Interviewer: A phenylalanine on a loop of our target, a clan AA aspartic protease from Planctomycetota, sits between the heavy chain (HC) and light chain (LC) of an antibody Fv.

The target sequence is: MNGNVDDSNRALLEVGVRAKFRDDSASVIAWVDTAFDGHFVFSSKLIRDLELETLVETEAVLADGTKVTLETFVAYLDWFGELIPVQVVANEGKFPLLGTALLEKCKLTVDYVSKTVVVDSVG

The starting Fv, numbered sequentially along each chain, is: VH: EVQLVESGAEVKKPGSSVKVSCKASGYIFKHGIIHWVRQAPGQGLEWMGGIMPFNGKTYYAQKFQGRVTITADESTSTAYMELSSLRSEDTAVYYCARLFLINDQPKMVWGQGTTVTVSS VL: QSALTQPASVSGSLGQSVTISCTGTSSDFGDDKYISWYQQHPGKAPNLMIYETTRASGVSNRFSGSKSGNTASLTISGLQAEDEADYYCSSDRGGRPYVFGGGTKLTVL

Computed backbone of the complex, before any changes:
Amino acid sequence: MNGNVDDSNRALLEVGVRAKFRDDSASVIAWVDTAFDGHFVFSSKLIRDLELETLVETEAVLADGTKVTLETFVAYLDWFGELIPVQVVANEGKFPLLGTALLEKCKLTVDYVSKTVVVDSVG
Amino acid sequence: EVQLVESGAEVKKPGSSVKVSCKASGYIFKHGIIHWVRQAPGQGLEWMGGIMPFNGKTYYAQKFQGRVTITADESTSTAYMELSSLRSEDTAVYYCARLFLINDQPKMVWGQGTTVTVSS
Amino acid sequence: QSALTQPASVSGSLGQSVTISCTGTSSDFGDDKYISWYQQHPGKAPNLMIYETTRASGVSNRFSGSKSGNTASLTISGLQAEDEADYYCSSDRGGRPYVFGGGTKLTVL
């Protein structure tokens, strides 16, 4: 899977996301965030545009230690030829984030000289 | 090769509990949803519940609500189904299963089944 | 909680076609639901045959699925002896099943 580093030094991947198991996929540009241990964070607008189904509210701890309840949604991701269920956390106004839960058994290579991103599934 | 391997057969007394394990291999455990289905002798398939291992979200058939607990252990790639307050009608083969969609082709992988016998 | 309704048994001769019906509620057949079909031989785990109208990997094109209103149908053409089995329909929420039909015993004459 190939992506690029943008002019703001964000490591970006284009992924296919769908609301229902047998829908067509929509393209989403996501910022790889190795500090995020979930699947995705999307804005509320993107979630509405994709028509994602509500999954469950989940509790999160912010950087300052504050506990909040976040809405979560179900989506389906085309990931190395397999359609997998993923959890999407809503966060108002956020650029789409892709977390480390999707990078398990993957090799992420980010080259800031050539401005390339490569994700290899290694097993 | 994707595999689901279940724990061995069990014989239980009425009123006790049983915990069946389902060890997954050949795929990333967090990416799947594990389902539990049982079949009593000479009877049809009956869905019991399932779990999304990534976030621990569970969902149960209404018939089993309050008696079944489904859990997952990511460190061992193992799902568990515990059925409490056992009765003779809980005698069945218990299956775990996962649906795959690979290049738009569906495939279901099943455990080999665990026979649970509830007898007085 | 209701199960999907299937005939208890159907039969057909070698080389013929049979159709097995599966009827449920409007909720079981809603826009967010997917109907699937399973074959089970005695003493074995079920085998997925059809997911909606898509055949599972390795399943013969003699098997086809259709859906109209609150009824799904599994059609088996060119019946062979090995098609003698129990058949179950199921409704699910995209990889999340929640109900099975009562099952249909297919006898090949």
């Amino acid at each position: 899977m190939n992506g690029n580093v943008d002019d703001s030094n964000r490591a970006l991947l284009e992924v296919g996301v769908r609301a229902k198991f047998r829908d067509d996929s929509a393209s989403v540009i996501a910022w790889v965030d190795t500090a995020f241990d979930g699947h995705f964070v999307f804005s509320s607008k993107l979630i509405r545009d994709l028509e994602l189904e509500t999954l469950v509210e989940t509790e999160a701890v912010l950087a300052d230690g504050t506990k909040v309840t976040l809405e979560t949604f179900v989506a389906y991701l085309d990931w190395f030829g397999e359609l997998i269920p993923v959890q999407v956390v809503a966060n108002e106004g956020k650029f789409p984030l892709l977390g480390t839960a999707l990078l398990e058994k993957c090799k992420l290579t980010v080259d800031y000289v050539s401005k390339t991103v490569v994700v290899d599934s290694v097993g | 090769e994707v595999q689901l391997v279940e724990s061995g057969a069990e014989v239980k007394k009425p009123g006790s509990s049983v915990k069946v394990s389902c060890k997954a291999s050949g795929y990333i455990f967090k990416h799947g949803i594990i389902h539990w289905v049982r079949q009593a002798p000479g009877q049809g398939l009956e869905w019991m519940g399932g779990i999304m291992p990534f976030n621990g979200k569970t969902y149960y058939a209404q018939k089993f609500q309050g008696r079944v607990t489904i859990t997952a252990d990511e460190s061992t790639s193992t799902a568990y189904m515990e059925l409490s307050s056992l009765r003779s009608e809980d005698t069945a083969v218990y299956y775990c299963a996962r649906l795959f969609l690979i290049n738009d082709q569906p495939k279901m992988v099943w455990g080999q089944g665990t026979t649970v016998t509830v007898s007085s | 909680q209701s199960a999907l309704t299937q005939p208890a048994s159907v039969s057909g001769s070698l080389g013929q076609s049979v159709t097995i019906s599966c009827t449920g509620t409007s909720s079981d057949f809603g826009d967010d639901k997917y109907i699937s079909w399973y074959q089970q031989h005695p003493g074995k785990a079920p085998n997925l045959m059809i997911y909606e109208t898509t055949r599972a990997s390795g399943v013969s094109n003699r098997f086809s699925g259709s859906k109209s209103g609150n009824t799904a149908s599994l059609t088996i053409s060119g019946l062979q002896a090995e098609d003698e089995a129990d058949y179950y329909c199921s409704s699910d929420r995209g990889g999340r099943p929640y109900v099975f039909g009562g099952g249909t015993k297919l006898t090949v004459l």

How do they meet?

Designer: Every structure and outcome here is a computed prediction, with no assay behind it. That target residue, Phe21, lies against HC Leu99 and Leu101 and LC Tyr34 and Tyr51. CDR-H3 makes backbone hydrogen bonds to target Gly81 and Leu83, while CDR-H2 reaches target His39 and Gln87.

Interviewer: Does LC G94N make this Fv a better binder?

Designer: Yes, it is predicted to. Glycine at this CDR-L3 position only grazes target Phe21 and Tyr76. Asparagine rests against both, reaches target Lys20 and hydrogen-bonds to the Phe21 backbone, so its small amide seems to suit the loop. This mutant becomes the baseline, the design that substitutions are made on and compared with.

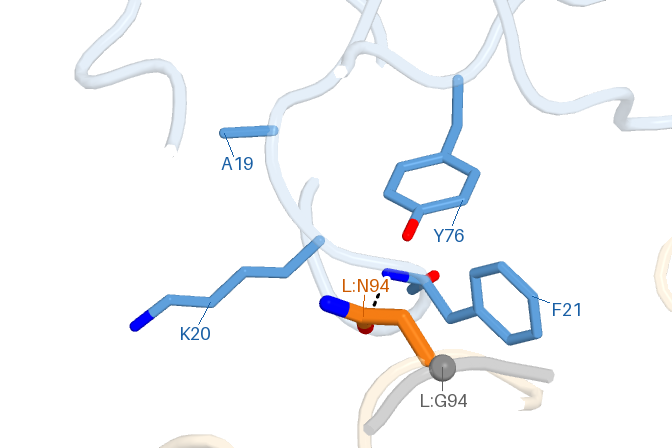
LC G94N beside target Ala19, Lys20, Phe21 and Tyr76, with the old side chain gray, the new one orange and target residues blue. Here and below, any dashes link polar atoms that lie close in one sampled model; the description keeps to bonds found in a majority of the models.

Interviewer: What does HC M108A do to binding?

Designer: It strengthens predicted binding, and the substitution is kept. Neither residue at this CDR-H3 position stays in contact with the target. Elsewhere, HC Phe54 gains packing with target Leu55, and LC Tyr51 with target Arg22, so the effect may be indirect.

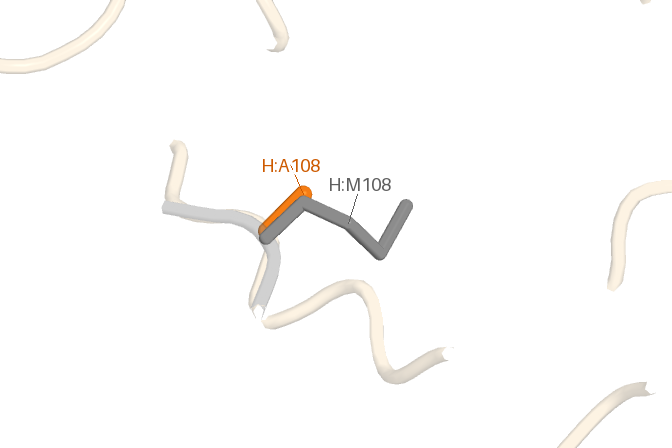
HC M108A, with no target residue near enough to show.

Interviewer: For the HC Q105T mutant, which way does binding move, if at all?

Designer: Neither way, by prediction. Glutamine and threonine both lack a lasting target contact from this part of CDR-H3. LC Arg93 loses its packing with target Glu53 at no apparent cost. The baseline keeps glutamine.

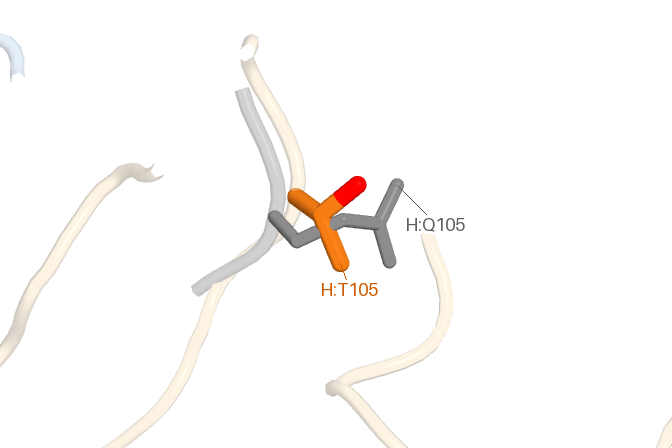
HC Q105T, with no target residue within drawing distance.

Interviewer: Does HC K57L weaken binding?

Designer: No, modelled binding looks unaffected. This CDR-H2 lysine skims target Leu55 and Val56, and leucine settles against them. LC Asn94 gains hydrogen bonds but loses packing with target Phe21, and HC Phe54 leaves target Leu55. Gains and losses may cancel, and lysine stays.

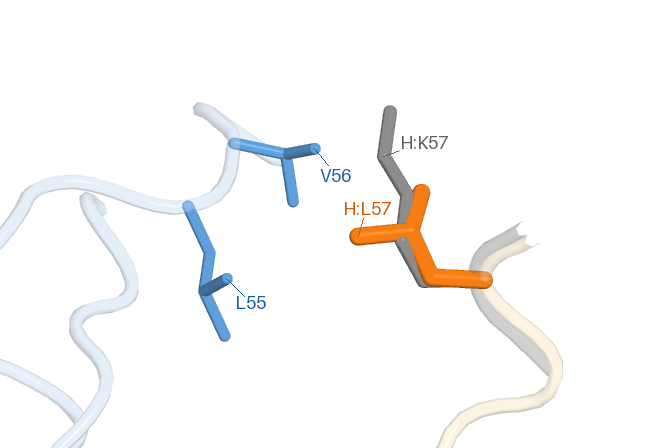
HC K57L beside target Leu55 and Val56.

Interviewer: Does LC G95I give us a better binder?

Designer: No, a far worse one is predicted. Glycine in CDR-L3 just brushes target Phe21, whereas isoleucine leans on target Tyr76. Among other losses, neighbouring LC Asn94 no longer lies against Phe21. A bulky, branched residue probably disturbs the loop's fit, and the baseline retains glycine.

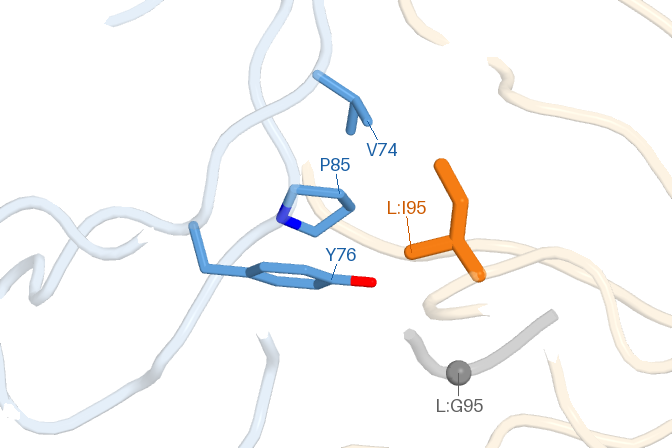
LC G95I near target Val74, Tyr76 and Pro85, with the old binder laid onto the new pose.

Interviewer: What does HC I28L do to binding?

Designer: Nothing notable; computed binding holds steady. Isoleucine in CDR-H1 touches target Glu104 and Lys105, while leucine keeps only Lys105. This position seems to tolerate either shape, and the baseline is unchanged.

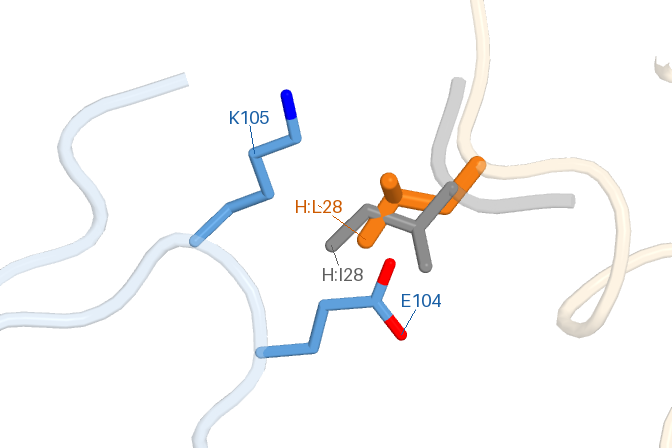
HC I28L beside target Glu104 and Lys105.

Interviewer: For LC N94W, what is the direction of any change?

Designer: Sharply downward in the prediction. Tryptophan still meets target Phe21 and Tyr76, and its backbone hydrogen-bonds to Tyr76, but the Lys20 contact and the bond to the Phe21 backbone disappear. LC Arg96 also loses its salt bridge to target Glu53, which now has the like charge of LC Asp32 nearby. The large ring may displace the loop. Asparagine stays.

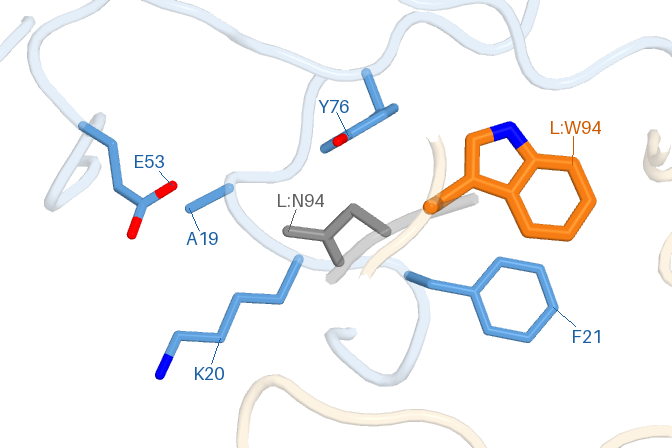
LC N94W among target Ala19, Lys20, Phe21, Glu53 and Tyr76.

Interviewer: Does HC L101E weaken binding?

Designer: Yes, it is expected to. Glutamate preserves this CDR-H3 leucine's packing with target Phe21 and Leu83 and its backbone bond to Leu83, and adds salt bridges to target Arg18 and Arg22. But it also approaches negatively charged target Asp78, and LC Tyr34 loses its packing with Phe21. Repulsion and a charge placed against nonpolar surface may outweigh the bridges. Leucine remains.

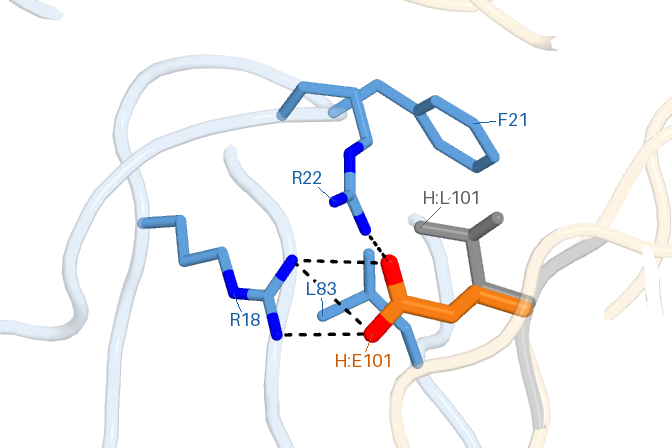
HC L101E among target Arg18, Phe21, Arg22 and Leu83.

Interviewer: Does HC M52V make the binder better?

Designer: No, it is modelled as worse. Methionine in CDR-H2 makes only glancing contact with target Leu55, and valine holds no contact. That small difference hardly explains the result, though the lost hydrogen bond between HC Asn55 and target Gln87 might contribute. The baseline keeps methionine.

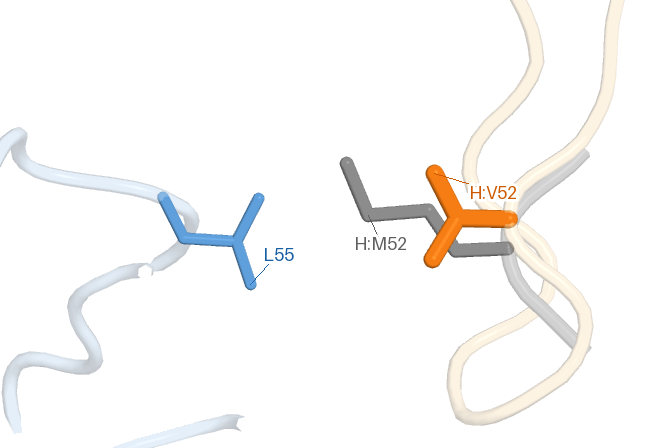
HC M52V near target Leu55.

Interviewer: What does LC N94Y do to binding?

Designer: It greatly weakens predicted binding. Tyrosine lies against target Val74 and Tyr76, giving up asparagine's contacts with target Lys20 and Phe21, including the hydrogen bond. Aromatic packing apparently cannot replace that hold on the loop, and the mutant is set aside.

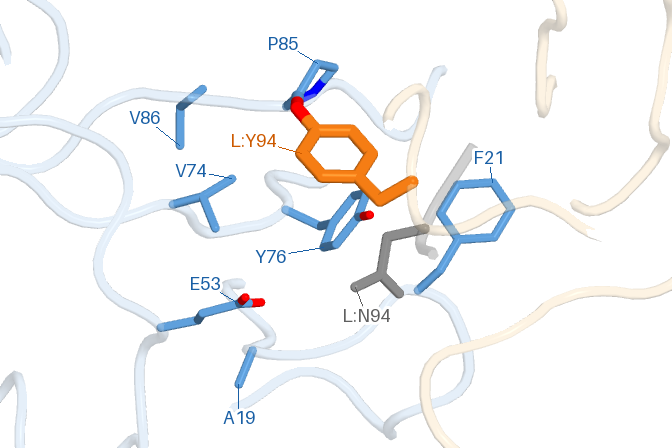
LC N94Y with nearby target residues, including Phe21, Val74 and Tyr76.

Interviewer: For LC N94L, which way does binding go, if either?

Designer: Steeply downward, as computed. Leucine is close to asparagine in size, but its side chain cannot hydrogen-bond, and it retains only target Tyr76. LC Tyr51 and Thr54 also lose contacts with target Arg22. This suggests that polarity matters as well as size. The baseline stands.

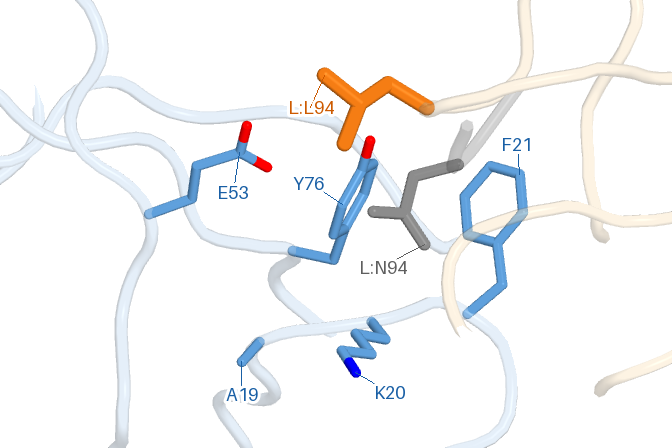
LC N94L among target Ala19, Lys20, Phe21, Glu53 and Tyr76.

Interviewer: Does LC N94G weaken binding?

Designer: Yes, by a large predicted margin. Restoring glycine allows a backbone hydrogen bond to target Tyr76, but removes the side chain that fits against target Lys20, Phe21 and Tyr76 and bonds to the loop. Avoiding bulk is evidently not enough, and asparagine is retained.

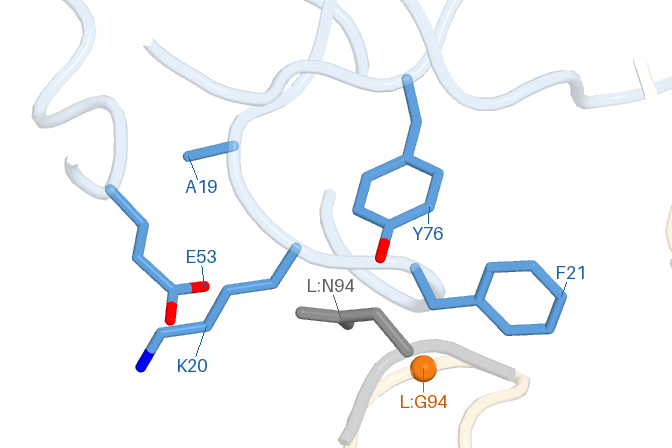
LC N94G among target Ala19, Lys20, Phe21, Glu53 and Tyr76.

Interviewer: Does HC D104Q make a better binder?

Designer: No, a much worse one in the model. This CDR-H3 aspartate forms a salt bridge with target Arg18, and its backbone hydrogen-bonds to target Arg22. Neutral glutamine sustains no target contact, which points to the missing charge as a likely cause. Aspartate stays.

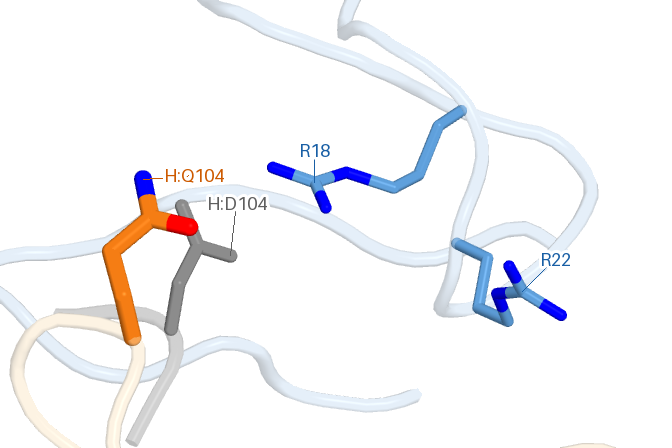
HC D104Q near target Arg18 and Arg22.

Interviewer: What does HC D104E do to binding?

Designer: Nothing notable is predicted. Glutamate keeps the salt bridge to target Arg18, though it loses the backbone bond to target Arg22 and comes near the like charge of target Asp78. Set beside glutamine, it suggests that negative charge matters more than length. The baseline still carries aspartate.

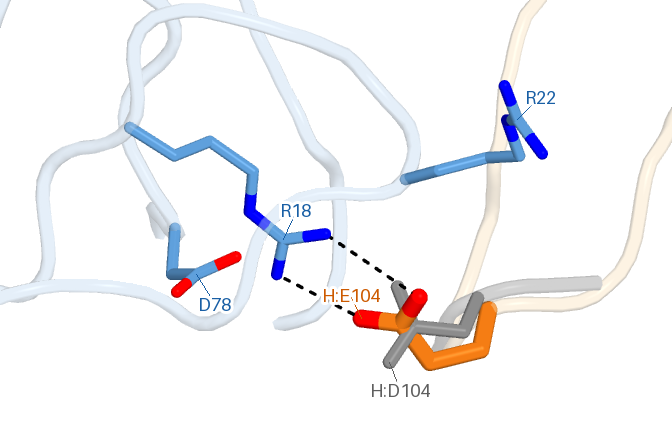
HC D104E near target Arg18, Arg22 and Asp78.

Interviewer: For HC N55V, what is the direction of any change?

Designer: Upward: predicted binding improves. Asparagine in CDR-H2 hydrogen-bonds to target Gln87. Valine gives that up and nestles against target Leu55, Pro85, Val86 and Gln87. This largely nonpolar patch probably suits a compact hydrophobic side chain better than an amide. The substitution joins the baseline.

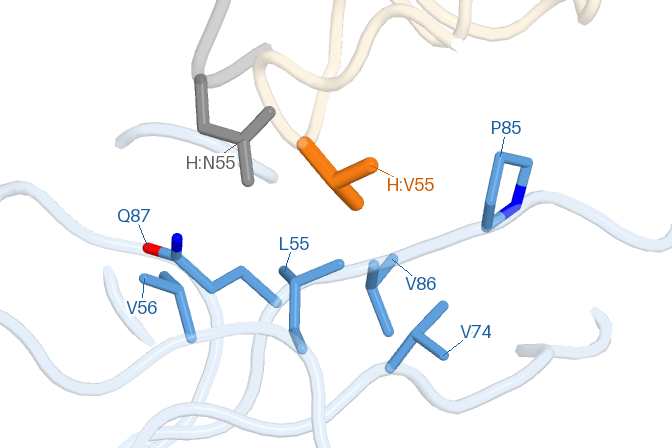
HC N55V with nearby target residues, including Leu55, Pro85, Val86 and Gln87.

Interviewer: Does LC D32R weaken binding?

Designer: No, computed binding looks about the same. Aspartate in CDR-L1 scarcely reaches target Lys20. Arginine lies along target Lys20 and Glu53, forms a salt bridge with Glu53 and hydrogen-bonds to the target Glu51 backbone. However, LC Arg93 loses packing with Glu53, and LC Tyr34 loses its bond to the target Arg22 backbone. The new contacts may simply replace old ones, and aspartate stays.

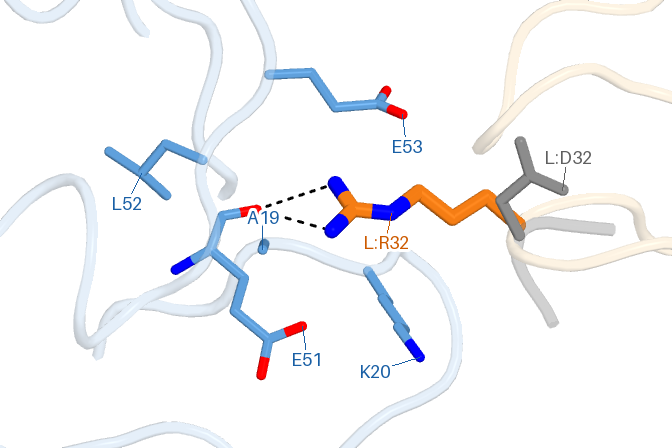
LC D32R with nearby target residues, including Lys20, Glu51 and Glu53.

Interviewer: Which design comes out best overall?

Designer: The one carrying LC G94N, HC M108A and HC N55V. It is predicted to bind far better than the starting Fv, and its interface is modelled with confidence.

Its sequence is: VH: EVQLVESGAEVKKPGSSVKVSCKASGYIFKHGIIHWVRQAPGQGLEWMGGIMPFVGKTYYAQKFQGRVTITADESTSTAYMELSSLRSEDTAVYYCARLFLINDQPKAVWGQGTTVTVSS VL: QSALTQPASVSGSLGQSVTISCTGTSSDFGDDKYISWYQQHPGKAPNLMIYETTRASGVSNRFSGSKSGNTASLTISGLQAEDEADYYCSSDRNGRPYVFGGGTKLTVL

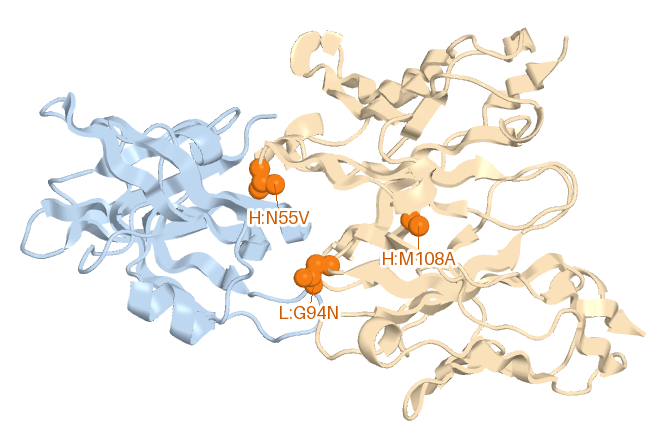
The whole final complex, with the target pale blue, the binder pale orange and the side chains that differ from the start as orange spheres.

Interviewer: What does this target want from a binder?

Designer: The predictions favor nonpolar and aromatic packing around target Phe21, supplied by HC Leu101 and LC Tyr34 and Tyr51. Beside them, they favor the small amide of LC Asn94, which in the final design bonds to the backbone of target Ala19 and Phe21. They also favor an acidic residue at HC position 104 facing target Arg18, a compact hydrophobic one at HC position 55, and alanine over methionine at HC position 108, for reasons that remain unclear. Backbone bonds from CDR-H3, packing by HC Phe54 and salt bridges to target Glu53, Glu82 and Glu104 round out the modelled interface.

They disfavor glycine, leucine or large aromatics at LC position 94, branched bulk at LC Gly95, a negative charge at HC Leu101, a neutral amide at HC Asp104 and shortening HC Met52 to valine. Above all, they favor side chains that match the local chemistry while preserving neighbouring contacts, since added contacts alone often bring no predicted gain.